# Mutating a nanobody against a Frankia DUF4345 domain-containing protein

Target, the DUF4345 domain-containing protein: MDDDRERRLAILCQLTGATCVAISAFHLALGTNRTVLGAGDVTASVDSHERFVLTIFGGYGLAWLRAARGRPVAVDEVRALSALMAAGGASRLISLAHRGRPHWFHLLLAGVEFALPAATIALTHGELPAGTRDVRPREDGAIA

Starting nanobody, numbered sequentially: EVQLVESGGGLVQAGGSLRLSCVASGITLSTLALAWYRQPPGNERDWVATINLVDSDYADSVKGRFTVSRDNAKNTLYLQMNSLEPEDTATYYCWDEFRDIWGQGTLVTVSS

Predicted complex (target, then binder):
Amino acid sequence: MDDDRERRLAILCQLTGATCVAISAFHLALGTNRTVLGAGDVTASVDSHERFVLTIFGGYGLAWLRAARGRPVAVDEVRALSALMAAGGASRLISLAHRGRPHWFHLLLAGVEFALPAATIALTHGELPAGTRDVRPREDGAIA
Amino acid sequence: EVQLVESGGGLVQAGGSLRLSCVASGITLSTLALAWYRQPPGNERDWVATINLVDSDYADSVKGRFTVSRDNAKNTLYLQMNSLEPEDTATYYCWDEFRDIWGQGTLVTVSS
């Protein structure tokens, strides 16, 4: 992976991870009624479940940050984390099919949850195993 | 003006220690990714250490000998280098990866 792609991947991983941690902290601090848009006044059962899930989501955010701590970035870990994100996005489609259209923000999140895995695929495409020297074309646009 | 300025380099005998500092001016150092790289004479830049929000990591050649840390109150990134070897001779650079800003470098020379 060339230096520019690796930098962008590292930034993407760390922004994703920091955002997940921030979302977890925000939801736990303010509670489900105030943070899940469109939820209204939820039951205690829903609130309890949501707080557990958001705590795990914070841990997921930490995993993104850990994957990007070294250089080269841990591509296998990033791909696994991205696959989980895409699966989460797909699970929202099940909700759409069974319960109909949610508050628009959740549709936006579904878009993000597919876009981020797509971006990681684009940034890691053709990545060689660890230990490969970064060899970028010396000339503008030249292909060796 | 936004700058990263490294300091603390110099001549040291093998087995010695140095602490490098990287002070940011005009900005607060990124919380996400800060790194140390080094360029040995006549060679390419090599990664040394990275620190992010939760953890740090090191190149295999320096693990156990070097420690990266940050002091947010002083807006400073540190590299503690212990058990220095002649192979550690290089110009050391700090890098704010998020902003893509490099420091000017500080020379470390390790003599036998």
């Amino acid at each position: 992976m060339d230096d520019d792609r690796e930098r962008r991947l590292a930034i993407l991983c760390q922004l994703t991870g920091a955002t997940c941690v921030a979302i977890s902290a925000f939801h736990l601090a303010l509670g489900t009624n105030r943070t899940v848009l469109g939820a209204g006044d939820v039951t205690a059962s829903v609130d309890s479940h949501e707080r557990f899930v958001l705590t795990i989501f914070g841990g997921y955010g930490l995993a993104w940050l850990r994957a990007a701590r070294g250089r080269p970035v841990a591509v296998d870990e990033v791909r696994a984390l991205s696959a989980l994100m895409a699966a989460g996005g797909a699970s929202r489609l099940i909700s759409l099919a069974h319960r109909g259209r949610p508050h628009w923000f959740h549709l936006l999140l579904a878009g993000v949850e597919f876009a981020l895995p797509a971006a990681t695929i684009a940034l890691t495409h053709g990545e060689l195993p660890a230990g490969t020297r970064d060899v970028r074309p010396r000339e503008d646009g030249a292909i060796a | 003006e936004v700058q990263l300025v490294e300091s603390g380099g110099g001549l040291v005998q093998a087995g010695g220690s140095l602490r490098l500092s990287c002070v940011a001016s005009g900005i607060t150092l990124s919380t996400l990714a800060l790194a140390w790289y080094r360029q040995p004479p006549g060679n390419e830049r090599d990664w040394v250490a990275t620190i992010n929000l939760v953890d740090s990591d090191y190149a295999d050649s320096v693990k156990g000998r070097f420690t990266v840390s940050r002091d947010n109150a002083k807006n400073t990134l540190y590299l503690q280098m212990n058990s220095l070897e002649p192979e550690d001779t290089a110009t050391y650079y700090c890098w704010d990866e998020f902003r893509d800003i490099w420091g000017q470098g500080t020379l470390v020379t390790v003599s036998s």

All structures and effects on binding here came from computer predictions, not measurements.

## Round 1: Thr28Ser

Thr28, in the binder's CDR1, had no steady target contact. With serine, predicted affinity was higher than for the starting design, and this variant became the reference.

Ser28 made no steady contact either, but the pose shifted. The binder's Ala33 backbone and Glu97 gained hydrogen bonds to target Gln14, while Glu97 stopped resting against target Arg7. The benefit was probably indirect.

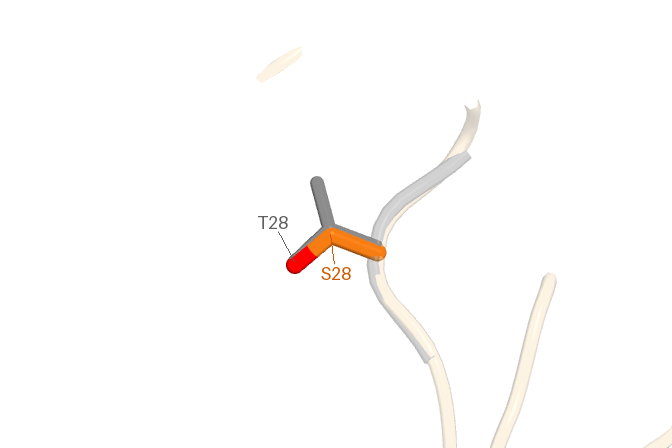
Thr28Ser, with no target residue close enough to draw; close-ups show old side chains in gray, new ones in orange and target residues in blue. In every panel, a dashed line is a polar contact in that particular model; a bond that most other predictions lack is treated as absent in the text.

## Round 2: Phe98His

Phe98, in CDR3, lay against target Ile11 and hydrogen-bonded through its backbone to target Arg7. The predicted binding outlook for histidine was strongly negative.

No reliable pose emerged. A polar imidazole is plausibly a poor partner for the hydrocarbon side chain of Ile11.

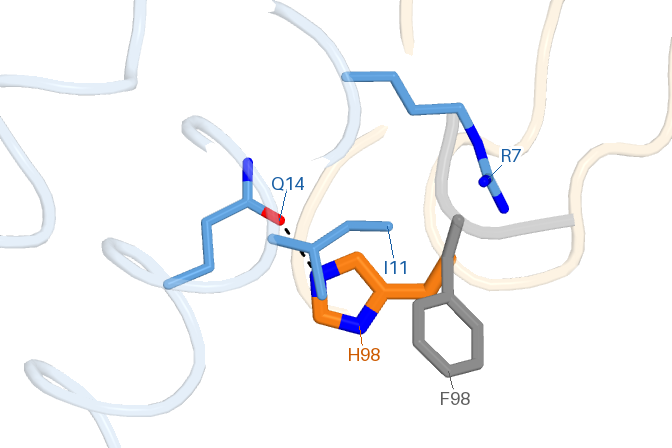
Phe98His with target Arg7, Ile11 and Gln14.

## Round 3: Ser56Thr and Arg99Asn

Ser56 in CDR2 only grazed target Arg69, as Arg99 in CDR3 did target Arg7. Basically, the pair pushed predicted binding far downward.

The new residues were equally peripheral, but the binder's Ala33 and Glu97 lost their hydrogen bonds to target Gln14. That may explain the drop, though neither mutation can be singled out.

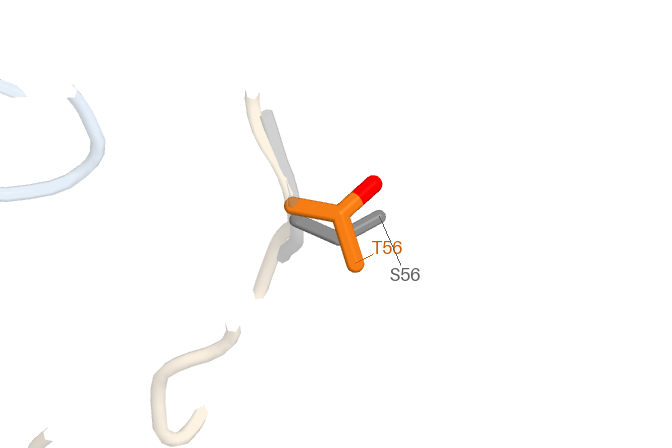
Ser56Thr, with no target residue near enough to show.

## Round 4: Asn52Gly and Phe98Tyr

Asn52, in CDR2, hydrogen-bonded to the backbone of target Leu65, and Phe98 sat against target Ile11. In this binder, the mutations greatly reduced predicted binding.

The model could not place the variant confidently. Glycine has no amide side chain for that bond, and tyrosine brings a hydroxyl toward a hydrophobic contact, so either could have contributed.

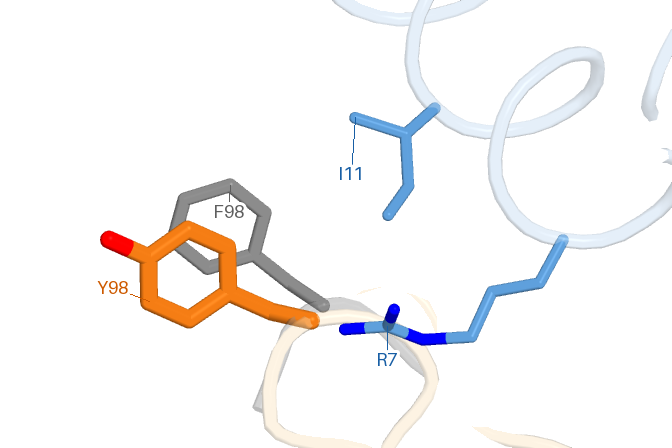
Phe98Tyr laid onto the earlier pose, with target Arg7 and Ile11.

## Round 5: Asp55Gln

Asp55, in CDR2, formed salt bridges with target Arg66 and Arg69. The glutamine variant's predicted affinity was far lower than the reference's.

Gln55 touched those arginines without pairing charges. The pose shifted, the hydrogen bonds to target Gln14 vanished, and framework Glu44 approached the like-charged target Asp134. Glutamine apparently offered too little in exchange for the salt bridges.

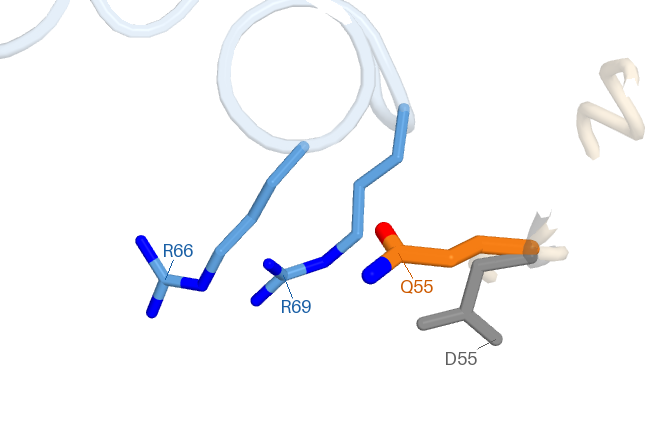
Asp55Gln with target Arg66 and Arg69, the old binder laid onto the new pose.

## Round 6: Asn52Tyr and Glu97Leu

Asn52 bonded to the backbone of target Leu65. Glu97, in CDR3, had a salt bridge to target Arg71, a hydrogen bond to Gln14 and a backbone hydrogen bond to Arg7. The computed outlook for the pair was very poor.

There was no trustworthy pose. Leucine cannot reproduce glutamate's polar side-chain interactions, and tyrosine may have been too bulky at 52.

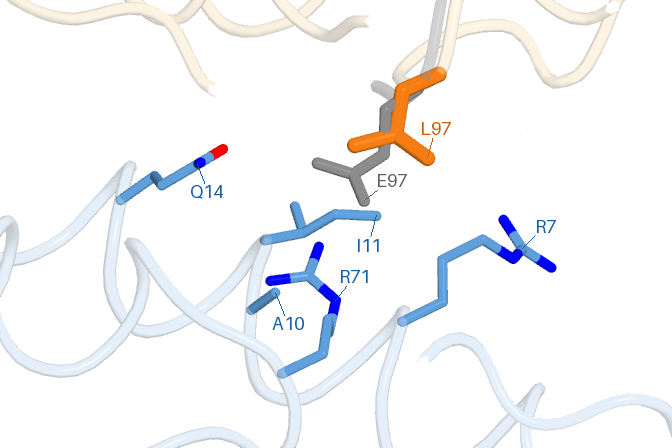
Glu97Leu with target Arg7, Ala10, Ile11, Gln14 and Arg71.

## Round 7: Leu53Pro

Leu53, in CDR2, leaned on target Leu65. Proline pushed predicted binding sharply down.

Pro53 had no steady target contact, and the binder's Asp55 no longer lay against target Arg69. Proline restricts the backbone and lacks an amide hydrogen, so it may have distorted the loop while removing a hydrophobic contact.

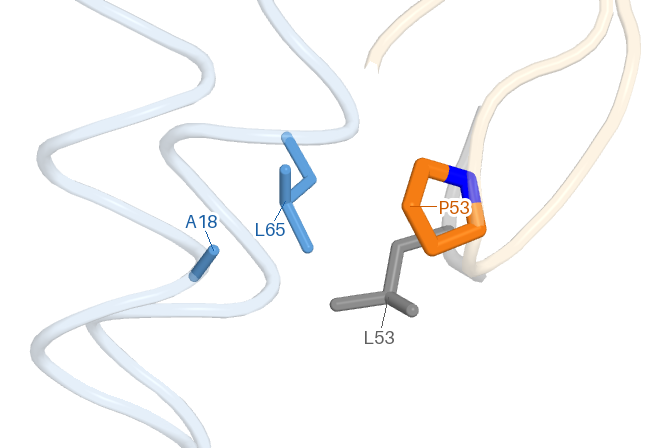
Leu53Pro with target Ala18 and Leu65.

## Round 8: Val54Pro and Asp100Glu

Val54 in CDR2 touched target Leu65, and Asp100 in CDR3 touched target Arg7. Together, the mutations reduced modelled binding severely.

No dependable pose was found. Another proline in CDR2 is a reasonable suspect, but the longer acid at 100 could also have mattered.

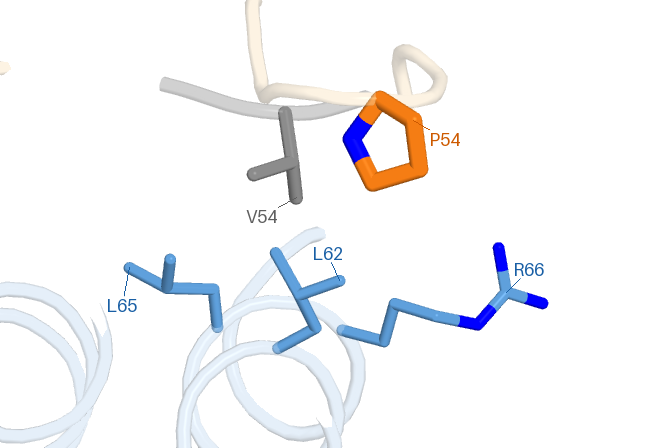
Val54Pro laid onto the earlier pose, with target Leu62, Leu65 and Arg66.

## Round 9: Thr31Pro and Phe98Leu

Thr31, in CDR1, had no steady target contact, while Phe98 met target Ile11 and Arg7. This variant's predicted affinity was higher, so it became the reference.

Pro31 also stayed clear of the target, and Leu98 kept the Ile11 contact and the backbone bond to Arg7. Leucine may fit Ile11 better, or proline may stiffen CDR1 usefully. The unchanged contacts do not settle it.

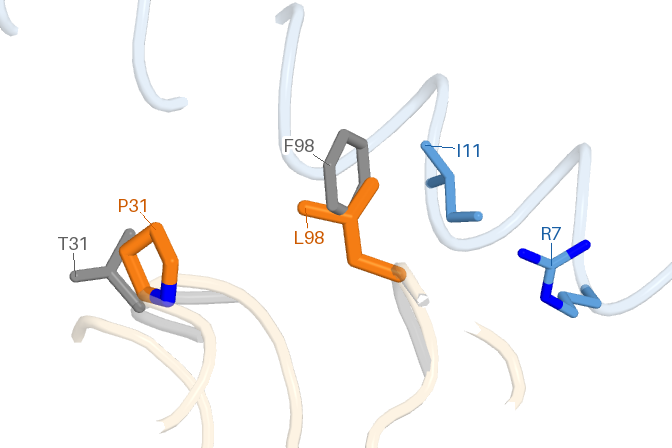
Phe98Leu and Thr31Pro with target Arg7 and Ile11, the old binder laid onto the new pose.

## Round 10: Asp55Met and Arg99His

In the reference, Asp55 lay against target Arg69 and salt-bridged to it, and Arg99 brushed target Arg7. The predicted outlook was positive, and both mutations were carried forward.

Met55 stretched across target Leu65, Arg66 and Arg69, while His99 remained marginal. Arginine has a hydrocarbon stem, so methionine may have replaced charge pairing with nonpolar contact better than glutamine could. Removing a positive charge near Arg7 may also have helped.

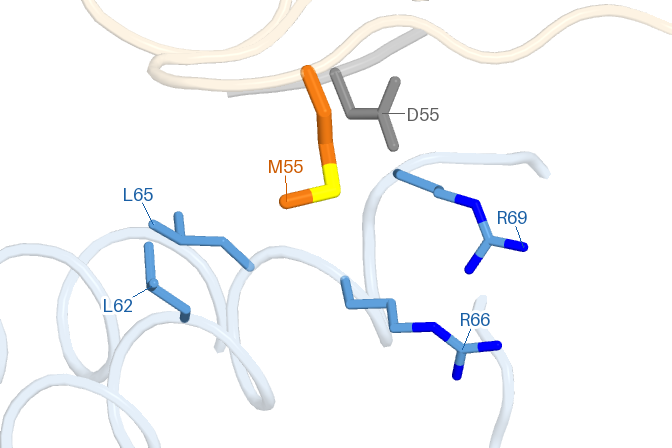
Asp55Met with target Leu62, Leu65, Arg66 and Arg69.

## Round 11: Trp95Gly

Trp95, in CDR3, rested against target Arg7. Basically, glycine sent predicted binding a long way down.

Gly95 had no steady contact, and the binder's Asn52, Glu97 and Leu98 lost hydrogen bonds to target Leu65, Gln14 and Arg7, respectively. Gains elsewhere, including a salt bridge from Asp100 to target Arg7, did not compensate. The indole probably supported the loop as well as the arginine.

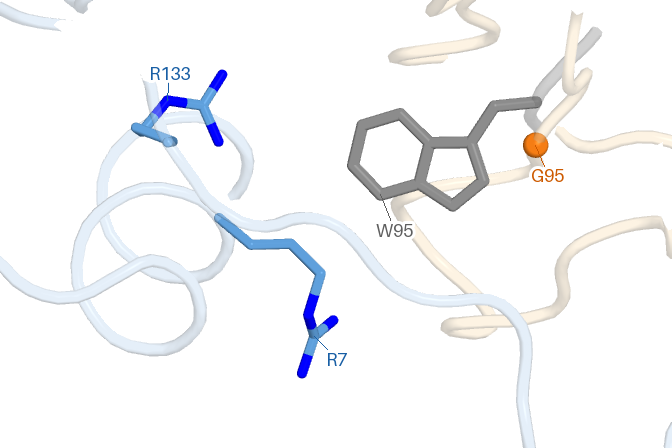
Trp95Gly with target Arg7 and Arg133.

## Round 12: Leu98Phe and His99Arg

These mutations restored the starting residues where Leu98 met target Ile11 and Arg7, and His99 skimmed Arg7. In this binder, they reduced predicted binding.

The pose shifted, yet both positions kept the same contacts. Leu98 and His99 therefore seemed useful as a pair, although their separate contributions remained unknown.

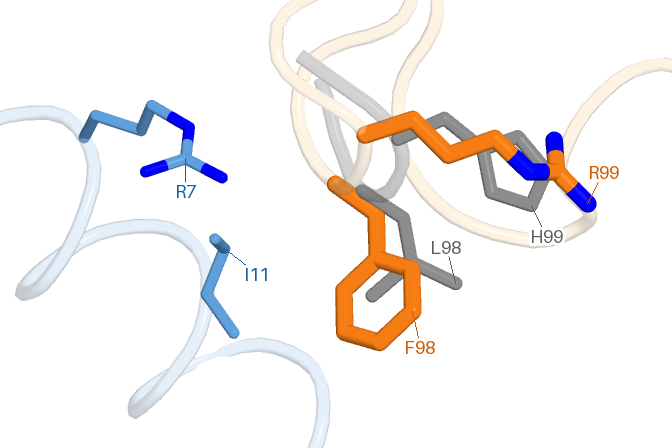
Leu98Phe and His99Arg with target Arg7 and Ile11, the old binder laid onto the new pose.

## Round 13: Ala33Gln

Ala33, in CDR1, hydrogen-bonded through its backbone to target Gln14. With glutamine, predicted affinity fell far below the reference's.

Gln33 kept that bond, pressed against Gln14 and added a hydrogen bond to the backbone of target Ala68. These contacts do not explain the loss. Crowding or the cost of burying an amide might.

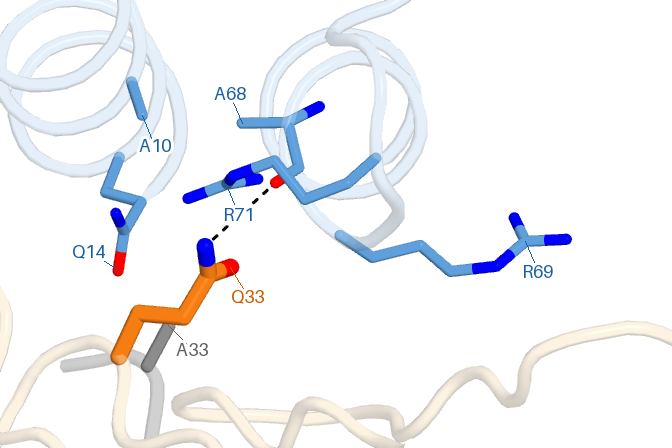
Ala33Gln with target Ala10, Gln14, Ala68, Arg69 and Arg71.

## Round 14: Asn52His and Leu98Gly

Asn52 bonded to the backbone of target Leu65, and Leu98 covered target Ile11. The predicted outlook for this pair was strongly unfavorable.

His52 preserved the bond and also touched target Gln14, Leu65 and Arg69. Gly98 kept its backbone bond to target Arg7 but lost Ile11, which the binder's Leu32 now reached. Losing leucine's hydrophobic bulk is a plausible cause, though histidine may share the blame.

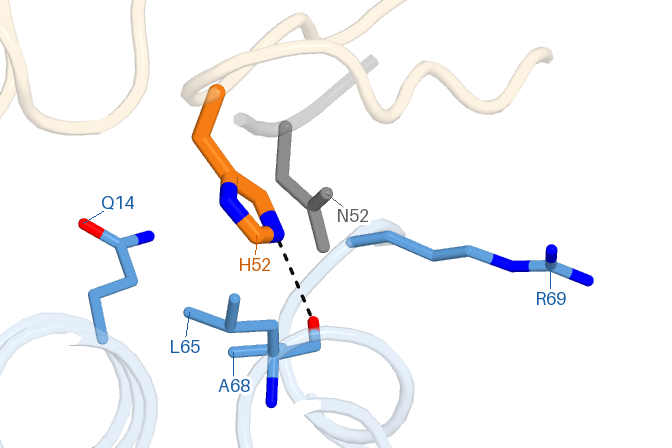
Asn52His with target Gln14, Leu65, Ala68 and Arg69.

## Round 15: Ala33Met and Asp100Ser

Ala33 had its backbone bond to target Gln14, while Asp100 touched target Arg7 and salt-bridged to Arg138. These mutations drove computed binding steeply downward.

The pose shifted. Met33 contacted target Gln14 and Arg71 but lost the backbone bond, and Ser100 retained only Arg7. Extra bulk at 33 and the missing charge at 100 could each have hurt.

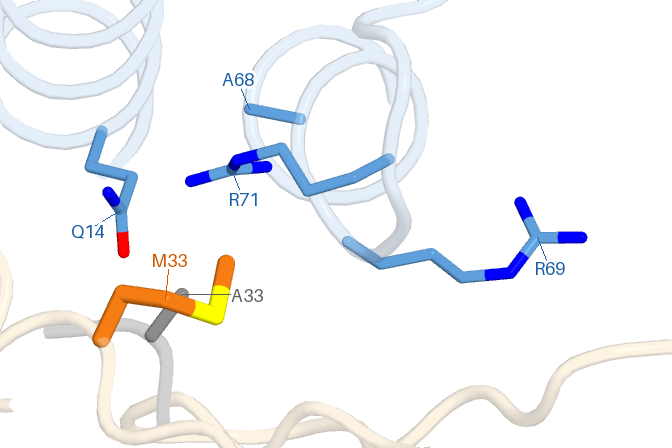
Ala33Met with target Gln14, Ala68, Arg69 and Arg71.

## Round 16: Asp57Glu and Asp100Glu

Asp57, in CDR2, lay against target Arg69 and Gly70 and salt-bridged to Arg69. Asp100 met target Arg7 and Arg138. Lengthening both acids greatly reduced predicted binding.

Glu57 kept its contacts in a shifted pose. Glu100 lost its partners and only grazed target Ile11, which the binder's Leu98 no longer covered. That hints at position 100, where reach may matter alongside charge.

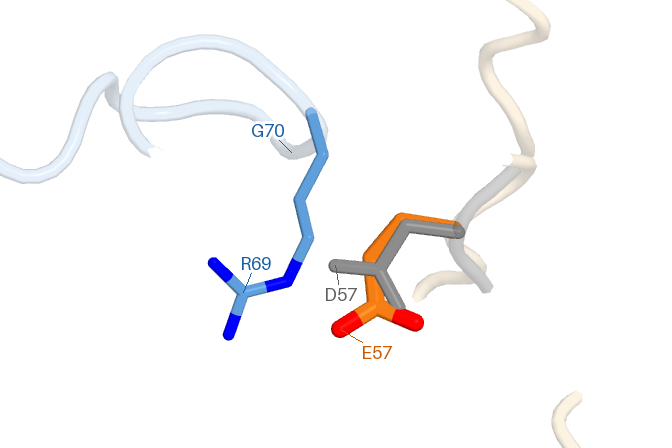
Asp57Glu with target Arg69 and Gly70.

## Round 17: Leu32Met and Glu97Leu

Leu32, in CDR1, sat against target Gln14 and Leu15, and Glu97 linked target Arg7, Gln14 and Arg71. The variant's predicted affinity was much lower than the reference's.

In a shifted pose, Met32 touched target Ile11 and Leu15, and Leu97 touched Ala10 and Gln14. The polar links at 97 disappeared, as did the bond from the binder's Ala33 to Gln14. Losing that network was the likely problem, though Met32 was never tested alone.

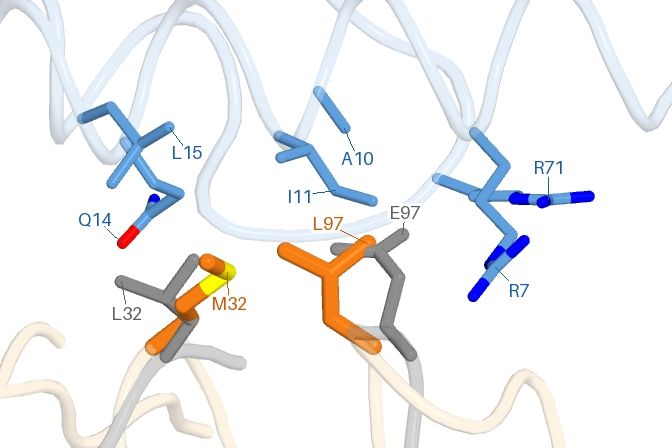
Glu97Leu and Leu32Met with target Arg7, Ala10, Ile11, Gln14, Leu15 and Arg71.

## The resulting design

The best design came from round 10 and carried Thr28Ser, Thr31Pro, Asp55Met, Phe98Leu and Arg99His. Its predicted binding was far better than the starting design's, with a confidently modelled interface.

Final sequence: EVQLVESGGGLVQAGGSLRLSCVASGISLSPLALAWYRQPPGNERDWVATINLVMSDYADSVKGRFTVSRDNAKNTLYLQMNSLEPEDTATYYCWDELHDIWGQGTLVTVSS

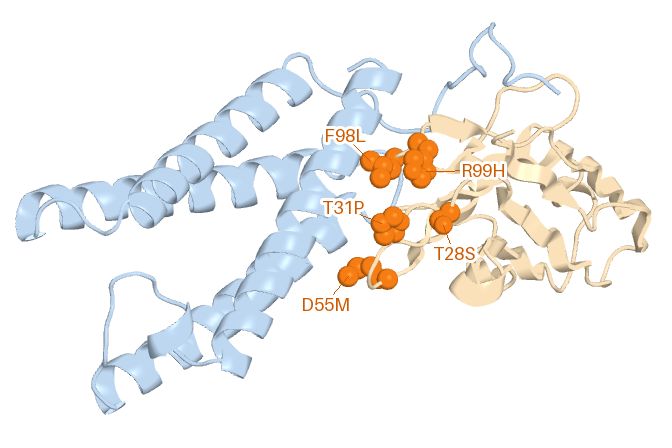
The final complex, with the target in pale blue, the binder in pale orange and side chains that differ from the start as orange spheres.

## What this target wants from a binder

Along the target's Arg7 to Leu15 helix, the predictions favor a large aromatic at binder position 95 against Arg7, a hydrophobic residue such as Leu98 against Ile11, and a small residue at 33 with its backbone bonded to Gln14. Leu32 covered Gln14 and Leu15. The favored design also kept Glu97, linking Arg7, Gln14 and Arg71, and the short acid Asp100, paired with Arg138.

Around target Leu62 to Arg71, they favor keeping the binder's Asn52 for the Leu65 backbone, nonpolar Leu53 and Val54, and Asp57 for Arg69. Position 55 suited aspartate or, alongside His99, methionine. Thr50 and framework Trp47 and Trp102 also contacted the target but were never varied.

The predictions argue against proline at 53, glutamine at 33 or 55, glycine at 95 and histidine at 98. Replacing Asn52, Val54, Glu97 or Asp100 also looked risky, though those changes were tested only in pairs. Extra contacts did not guarantee better predicted binding, and variants that lost hydrogen bonds to target Gln14 consistently fared badly.